# Editing a minibinder against a Gemmataceae DinB family protein

The target is a DinB family protein from Gemmataceae.

Target sequence: MSRLSEALEQLDFARRYTTERLDTIAPHEWFVIPPGSSSHIAWQVGHIAVAEYRLCLERLRGRTEADELLIPFDFLQQFGRMSTAQPPGRYSAADIREIFQAVHERILRELPAYPDADLDLPPLTPHPLCTSRIACLRYAPLHEMLHCGQIGLLRRMLGHPPLW

Starting minibinder: MTLEEVIAAAQAEADKIDDPKDRESADALIRAMKAEAELGEDDRPIVKAAIRHMGGLEEEAEGESRELLTRIVGLLAALLAELESQ

Backbone model:
Amino acid sequence: MSRLSEALEQLDFARRYTTERLDTIAPHEWFVIPPGSSSHIAWQVGHIAVAEYRLCLERLRGRTEADELLIPFDFLQQFGRMSTAQPPGRYSAADIREIFQAVHERILRELPAYPDADLDLPPLTPHPLCTSRIACLRYAPLHEMLHCGQIGLLRRMLGHPPLW
Amino acid sequence: MTLEEVIAAAQAEADKIDDPKDRESADALIRAMKAEAELGEDDRPIVKAAIRHMGGLEEEAEGESRELLTRIVGLLAALLAELESQ
Repeated sequence: MSRLSEALEQLDFARRYTTERLDTIAPHEWFVIPPGSSSHIAWQVGHIAVAEYRLCLERLRGRTEADELLIPFDFLQQFGRMSTAQPPGRYSAADIREIFQAVHERILRELPAYPDADLDLPPLTPHPLCTSRIACLRYAPLHEMLHCGQIGLLRRMLGHPPLW
Repeated sequence: MTLEEVIAAAQAEADKIDDPKDRESADALIRAMKAEAELGEDDRPIVKAAIRHMGGLEEEAEGESRELLTRIVGLLAALLAELESQ
């Protein structure tokens, strides 16, 4: 199994873990900031989508004009690293979930053809933790699992039972 | 109508938008639709994504820009209904 295939399997593992935690949350709960928290489900999911896009696509092959349909620039700004959880606005819970899914599906469709030799090159834009493109791919599922832990906490603060 | 015909009609409406920010946003989405059409095998995901993002622009737009964006969303919705009826 190639290092690329292994990285994509880890992305799928993280995604299944996140999806399982989202499936029991009502759409209106996505924008609730529980007392004692500074975040909500919508921000966590949108942020995972932004990070996955940037780590797995943008840093490997750049942003294309077609990517505006996949994940609009406004979405990247609203859910990016330096952003904060916002009240309901342009993006509904359903919109966020569809972008979250679409980015992941695009990665799984596009990356199998990515040249193995290029994985050793630096990311197209610097990342503080990733010095190669393969490092970006390996980091993306770890980043998702970190935020999935935050989703788990938010679920409990909203009154949902732990999944395990 | 075909996706190419809808894109051309949407561009004609977007060209009438006088607010420069709304026009640039609509133009970017139309360019993205053209780019996806060249790559894609299925028009339905393209049209669904376009409705989502153009609808968001429409909700935030005012006056004439909103009316023109409503027409663009209408063109896209009609095409999606046709594609889904197959």

Every structure and binding outcome described here is computed, not measured.

## Round 1: E59K

Is the E59K variant likely to gain or lose affinity for the target?

Result: It is predicted to gain a great deal. The binder's Glu59, on helix 3, has no lasting contact with the target, whereas Lys59 hydrogen-bonds to the backbone of Arg90 in a target loop. Lysine's long, flexible side chain can donate a hydrogen bond to a backbone carbonyl, which glutamate cannot, and this probably helps. E59K joins the parent sequence, the best design so far and the basis for further edits.

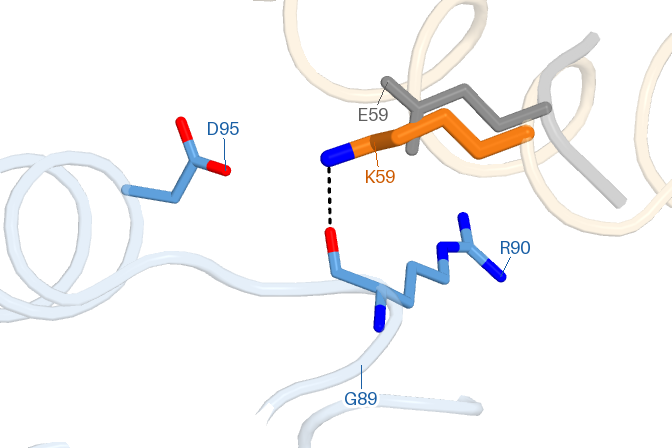
E59K beside target Gly89, Arg90 and Asp95, with the old side chain gray, the new one orange and target residues blue. Each close-up shows one of several predicted models, with close polar atoms joined by dashes; the text goes by what most predictions agree on, which may be fewer bonds.

## Round 2: A32L+R52L

True or false: would A32L+R52L outperform the parent sequence in binding the target?

Result: False, it is predicted to underperform badly. In the parent, binder Ala32 on helix 2 nestles against target Ala66, Glu68 and Leu69, while Arg52 on helix 3 touches target Asp95 and forms a salt bridge with Glu98. The variant has no reliable modelled placement. Crowding at 32 or the missing charge at 52 could be responsible, and both edits are dropped.

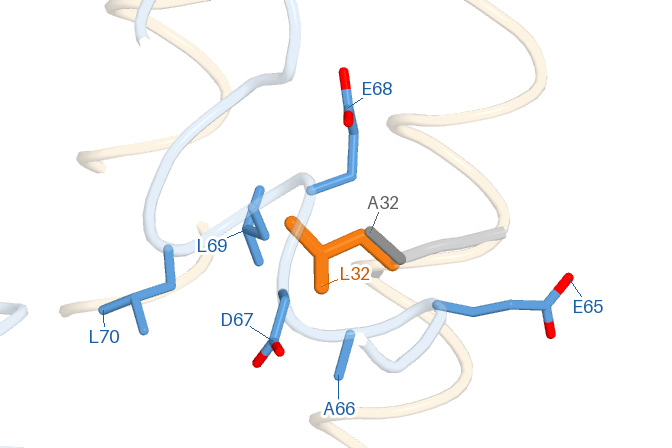
A32L overlaid on the earlier design's pose, near target Ala66, Glu68 and Leu69.

## Round 3: R31D

How is the binding outcome of R31D best characterised?

Result: Predicted binding is strongly impaired. Binder Arg31, on helix 2, lies against target Glu65 and forms a salt bridge with it. Asp31 puts a negative charge near that same glutamate, so attraction presumably turns into repulsion. Arg31 stays.

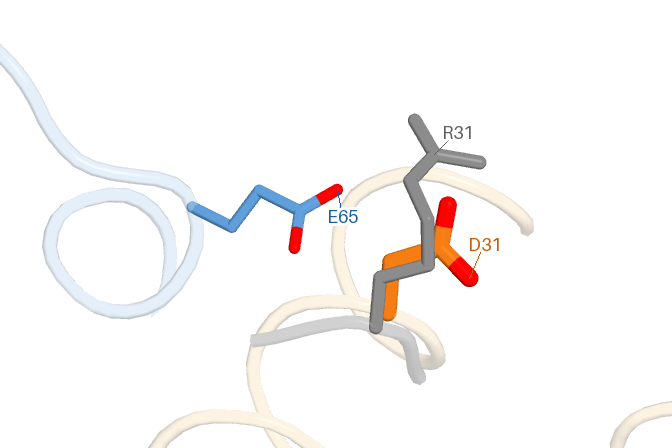
R31D beside target Glu65.

## Round 4: D18T

If the budget covers only variants expected to bind better, does D18T qualify?

Result: It doesn't; predicted binding is essentially flat. Position 18 sits in a binder loop, where neither aspartate nor threonine makes sustained contact with the target. That likely explains why removing the charge matters so little. The parent sequence is unchanged.

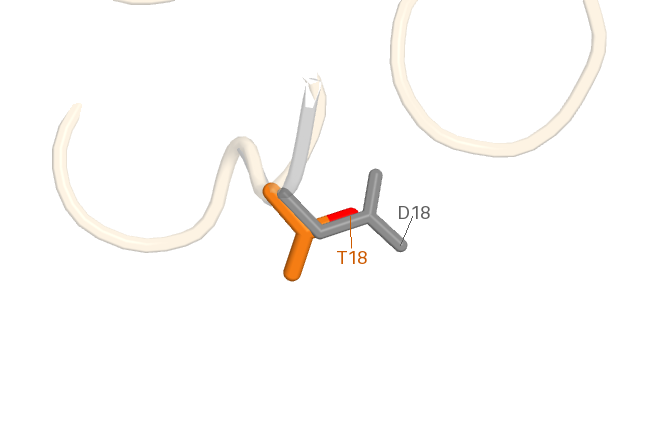
D18T, with no target residue near enough to draw.

## Round 5: A32I

True or false: does the A32I variant bind less tightly than the parent sequence?

Result: True, it is predicted to bind far less tightly. Binder Ala32 fits against target Ala66, Glu68 and Leu69, but with isoleucine there the complex has no dependable arrangement. The space appears too tight for a bulky, branched side chain, which suggests that Leu32 could also have been enough to spoil round 2. The edit is discarded.

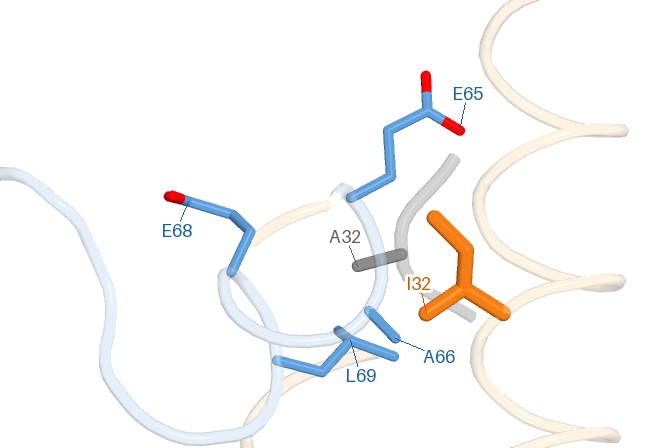
A32I among target Glu65, Ala66, Glu68 and Leu69.

## Round 6: E36D+K59H

Is E36D+K59H likely to gain or lose affinity?

Result: A large loss is predicted. On binder helix 2, Asp36 keeps the contact with target Leu69 and the salt bridge to Arg106 that Glu36 makes, and binder Ala35 gains a contact with target Glu65. His59, however, gives up the lysine's hydrogen bond to the backbone of target Arg90. That is the visible loss, but the shorter acid at 36 may also fit less comfortably. The two effects cannot be separated here, and neither edit is kept.

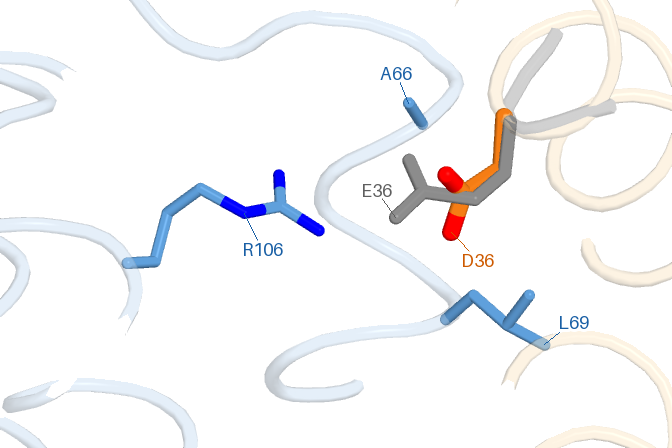
E36D near target Ala66, Leu69 and Arg106.

## Round 7: L57T

True or false: would L57T outperform the parent sequence?

Result: False, it falls far short in predicted binding. Leu57, on binder helix 3, rests against target Arg90, and Thr57 replaces that packing with a hydrogen bond. An arginine has a long nonpolar stem as well as a charged tip, and covering it with leucine may be worth more than an exposed polar bond that competes with water. Leu57 stays.

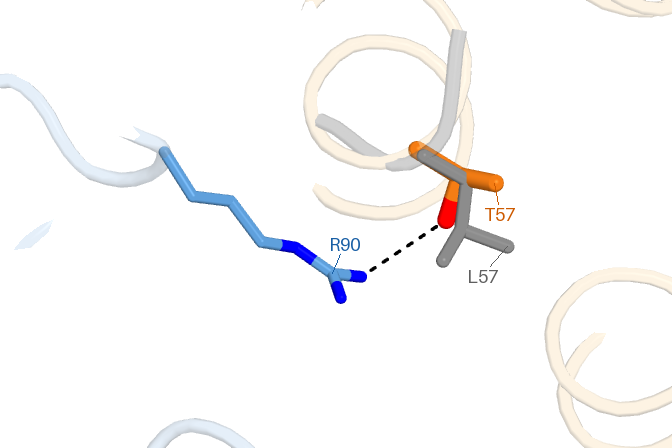
L57T beside target Arg90.

## Round 8: R31A+K59E

How does binding fare with R31A+K59E?

Result: It is severely impaired in the prediction. The edits remove the side chains behind binder Arg31's salt bridge to target Glu65 and Lys59's hydrogen bond to target Arg90, and no trustworthy bound structure emerges. K59E undoes round 1, so it probably contributes, while the share owed to R31A is unknown. Both are dropped.

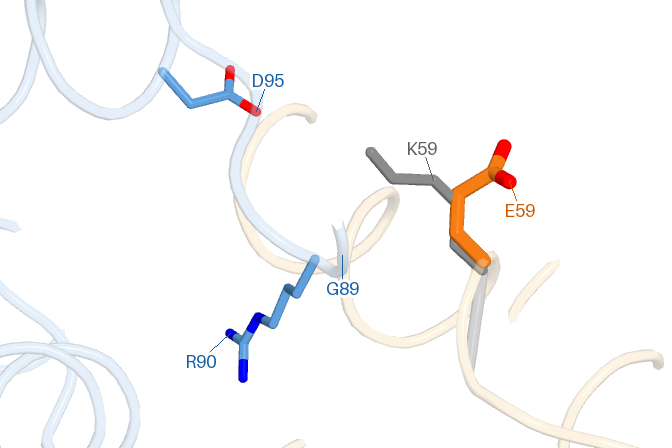
K59E near target Gly89, Arg90 and Asp95.

## Round 9: A32G

With funds only for predicted improvements, does A32G qualify?

Result: It qualifies; predicted binding rises sharply. Where binder Ala32 presses against target Ala66, Glu68 and Leu69, Gly32 only grazes Glu65, Ala66 and Leu69. Elsewhere, binder Ala35 meets target Glu65, and salt bridges form from binder Glu41 to target Arg109 and from binder Glu60 to target Arg90.

Glycine usually costs a helix some stability, but here losing even a methyl group seems to let the two proteins settle together better. This fits the poor showing of larger residues at 32. A32G enters the parent sequence.

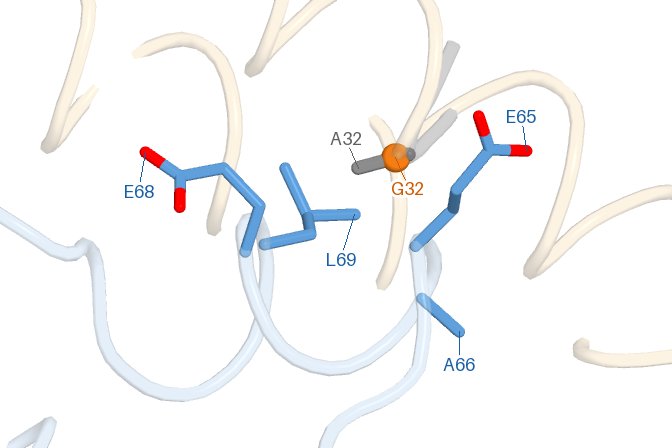
A32G facing target Glu65, Ala66, Glu68 and Leu69.

## Round 10: A50F+E60Y

True or false: does A50F+E60Y bind less tightly than the parent sequence?

Result: True, and by a wide predicted margin. On binder helix 3, Phe50 leans on target Leu69, which Ala50 only brushes. Tyr60 lies against target Gly89 and Arg90 but lacks Glu60's salt bridge and backbone hydrogen bond to Arg90. The binder shifts, losing its Met33 contact with target Leu69 and its Glu41 bridge to target Arg109. Either aromatic ring might displace it, and neither is kept.

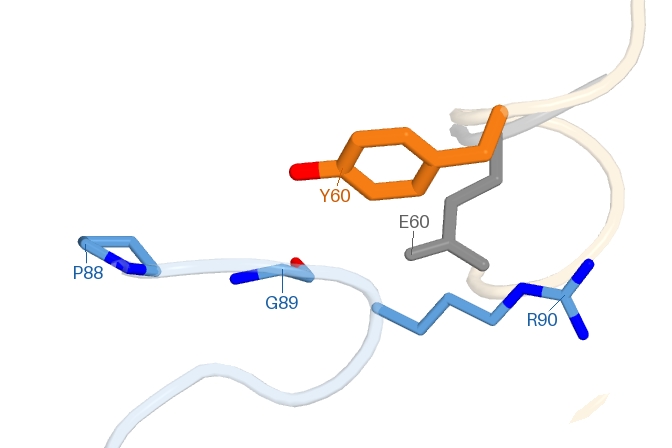
E60Y beside target Pro88, Gly89 and Arg90.

## Round 11: L29M

Should L29M be expected to gain or lose affinity?

Result: It is expected to lose heavily. Leu29, on binder helix 2, contacts target Glu68, and Met29 reaches Leu69 as well. Meanwhile binder Met33 loses its hold on that leucine, and binder Glu60 loses its hydrogen bond to the backbone of target Arg90. The longer side chain may compete with Met33 and unsettle the wider fit. Leu29 stays.

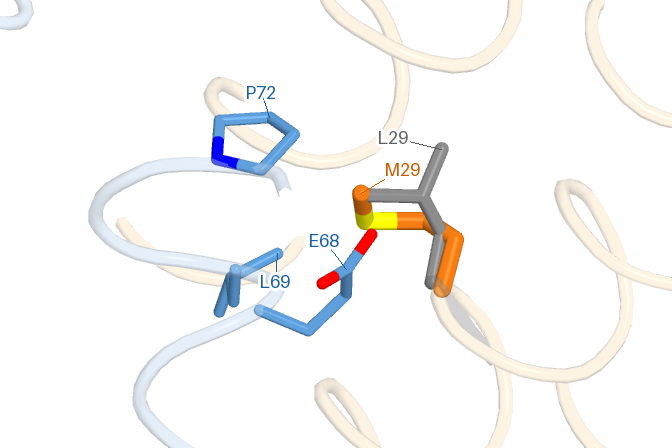
L29M near target Glu68, Leu69 and Pro72.

## Round 12: R31A+E36W

True or false: would R31A+E36W bind better than the parent sequence?

Result: False, it is predicted to do much worse. The binder loses the charges that pair Arg31 with target Glu65 and Glu36 with target Arg106, and a large ring replaces the side chain lying against target Ala66 and Leu69. No convincing bound position is found. Lost attraction, crowding or both may be at work, so neither edit can be singled out. The parent sequence stands.

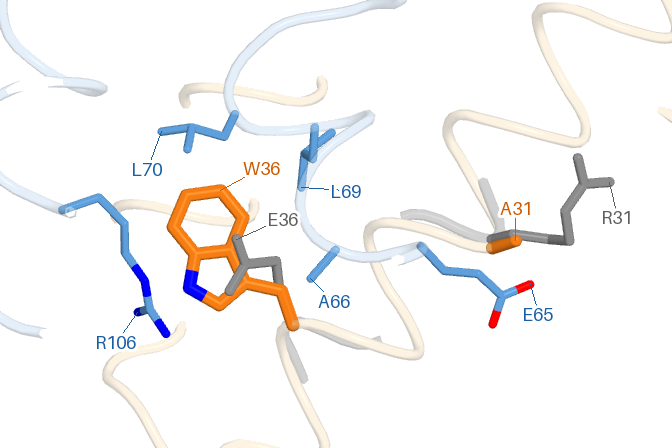
R31A+E36W near target Glu65, Ala66, Leu69 and Arg106.

## Round 13: A28R+H53F

What is the binding outcome of A28R+H53F?

Result: Predicted binding improves. On binder helix 2, Ala28 touches only target Glu68, while Arg28 also reaches Phe73 and forms salt bridges with Glu68 and Asp74. On helix 3, Phe53 gives up histidine's hydrogen bond to the backbone of target Leu69, keeps the packing with Leu69, Pro72 and Ile99, and adds Tyr91.

Binder Arg52 gains a bridge to target Asp95, although binder Ile46 and Ala49 leave target Leu69 and the Glu41 bridge to target Arg109 disappears. A positive charge among acids and a nonpolar ring in a hydrophobic patch are both plausible benefits, but neither is tested alone. Both edits join the parent sequence.

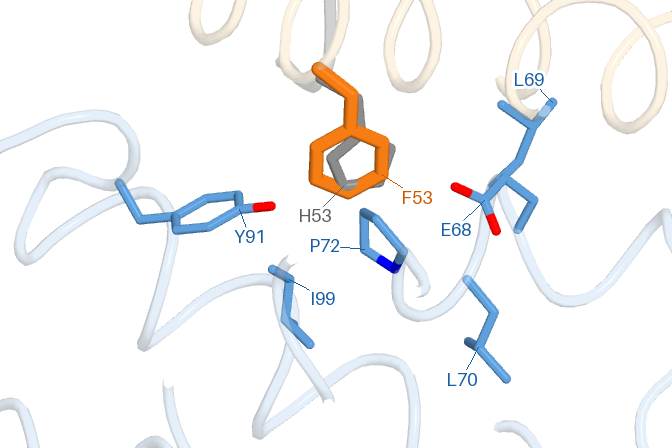
H53F among target Leu69, Pro72, Tyr91 and Ile99.

## Round 14: K59H

Does K59H earn a place in a budget reserved for predicted gains?

Result: It doesn't; predicted binding stays about level. In this parent, binder Lys59 simply rests against target Arg90, without its earlier hydrogen bond, and His59 rests against Gly89 instead. Trading one packing contact for another apparently costs little. This does not settle round 6, where the lysine still had a hydrogen bond to lose. Lys59 is retained.

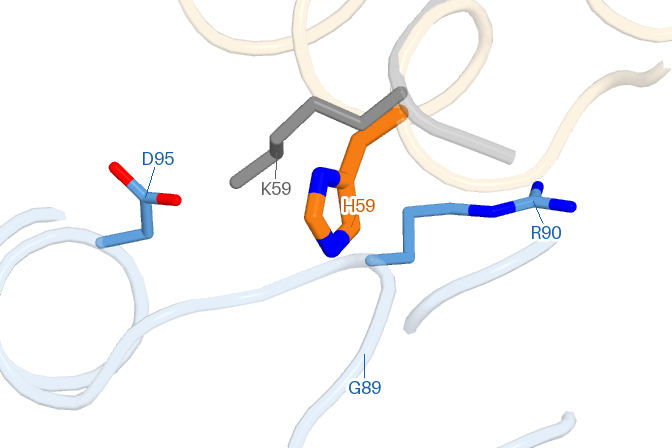
K59H near target Gly89, Arg90 and Asp95.

## Round 15: S25K+F53Y

True or false: does S25K+F53Y bind less tightly than the parent sequence?

Result: True, its predicted binding is weaker. Ser25, on binder helix 2, hydrogen-bonds to target Asp74, whereas Lys25 brings a positive charge near target Arg90. Binder Tyr53 keeps phenylalanine's packing and adds hydrogen bonds involving target Leu70 and Arg90.

Binder Arg52 regains its bridge to target Glu98, but the bridges from binder Arg28 to target Asp74 and from binder Glu60 to target Arg90 are lost. Repulsion from Lys25 is a plausible cause, though a cost from tyrosine cannot be excluded. Both edits are dropped.

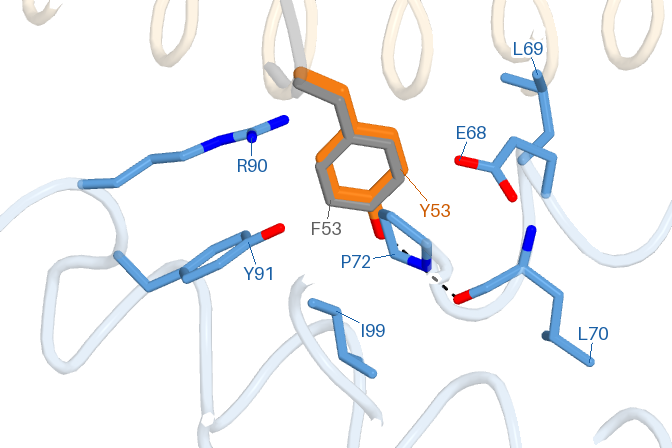
F53Y among target Leu69, Leu70, Pro72, Arg90, Tyr91 and Ile99.

## Round 16: A35P+E60P

Is affinity likely to rise or fall with A35P+E60P?

Result: It is predicted to fall steeply. Binder Ala35 normally sits against target Glu65 and Ala66, and Glu60 engages target Arg90 through packing, a salt bridge and a hydrogen bond. The variant cannot be placed with confidence. Proline lacks the backbone hydrogen that helices rely on, so either contacting helix may be distorted. Neither edit is kept.

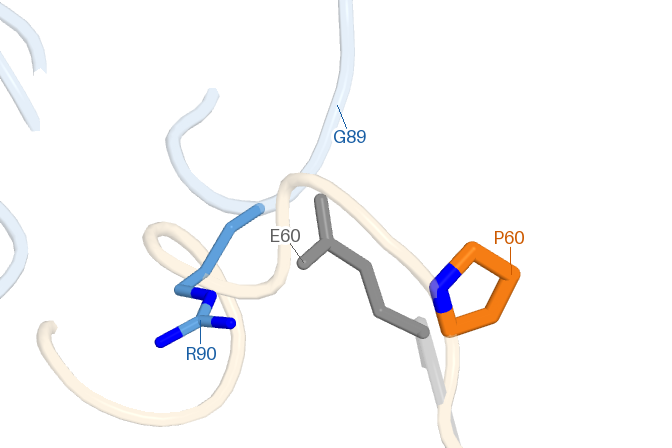
E60P overlaid on the earlier design's pose, beside target Gly89 and Arg90.

## Round 17: E36Q

True or false: would E36Q outperform the parent sequence?

Result: False, the two are predicted to roughly tie. Binder Gln36 loses glutamate's salt bridge to target Arg106, but preserves the packing with Ala66 and Leu69 and hydrogen-bonds to the Ala66 backbone. The charge thus seems dispensable when a side chain of similar length offers another polar contact. Glu36 stays.

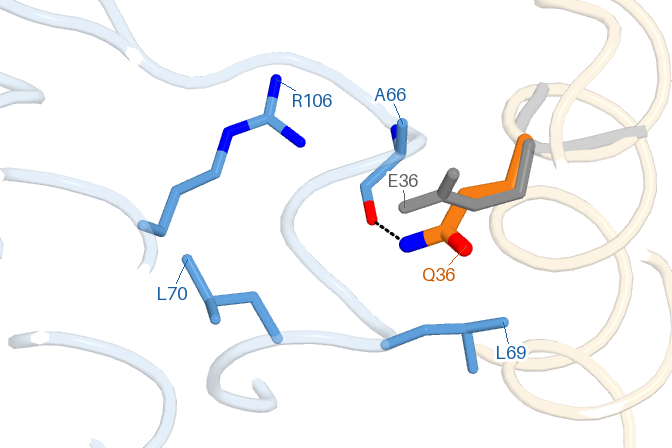
E36Q near target Ala66, Leu69 and Arg106.

## Round 18: F53W+E60I

How is binding characterised for F53W+E60I?

Result: It is about unchanged in the prediction. Binder Trp53 keeps phenylalanine's contacts, extends to target Asp95 and adds hydrogen bonds involving target Leu69 and Arg90. Binder Ile60 touches target Gly89 and Arg90 but loses glutamate's polar bonds to Arg90. A gain may offset a loss, or both edits may be neutral. The parent sequence stands.

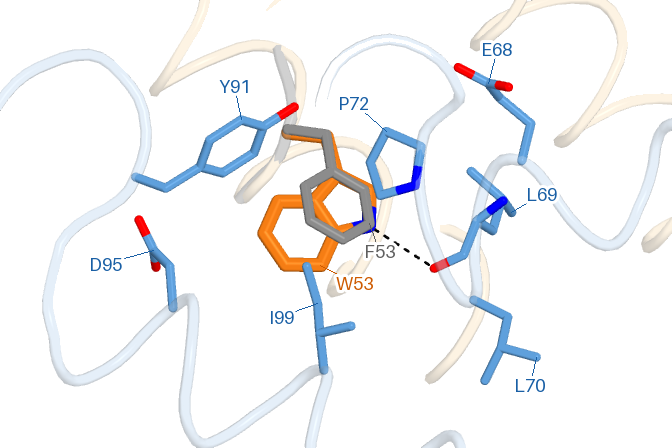
F53W among target Leu69, Pro72, Tyr91, Asp95 and Ile99.

## The resulting design

The best design carries A28R+A32G+H53F+E59K. It has a confidently modelled interface and is predicted to bind far better than the starting minibinder.

Final sequence: MTLEEVIAAAQAEADKIDDPKDRESADRLIRGMKAEAELGEDDRPIVKAAIRFMGGLEKEAEGESRELLTRIVGLLAALLAELESQ

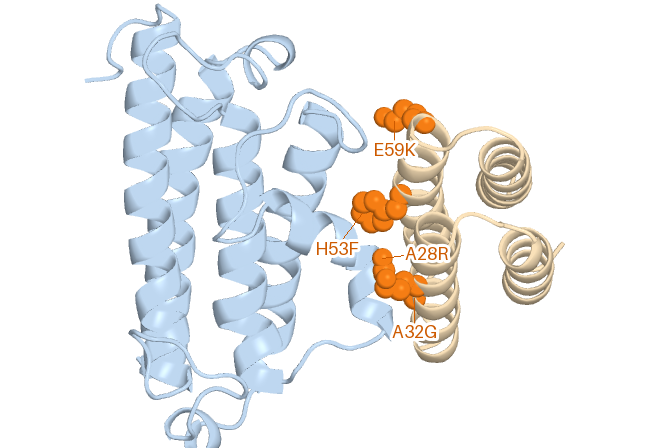
The whole final complex, with the target pale blue, the binder pale orange and side chains that differ from the start as orange spheres.

## What does this target want from a binder?

Along binder helix 2, the predictions favor a close fit against the target's Glu65 to Leu69 stretch. That means glycine at 32, leucine rather than methionine at 29, and Met33 and Ala35 as packing partners. Arginines at 28 and 31 complement target Glu68, Asp74 and Glu65, and Ser25 adds a hydrogen bond to Asp74. Glutamate or glutamine serves at 36.

Along binder helix 3, they favor an aromatic ring at 53, against target Leu69, Pro72, Tyr91 and Ile99, with Arg52 facing target Asp95 and Glu98. Target Arg90 is best met by leucine at 57, lysine or histidine at 59 and, less strictly, glutamate at 60.

The predictions argue against bulk at binder position 32, an acid at 31 or 59, and threonine at 57. Lysine at 25, a large ring at 36 or 50, and helical prolines are also suspect, though seen only in paired edits. Throughout, an added contact seems worthwhile only when the rest of the interface still fits.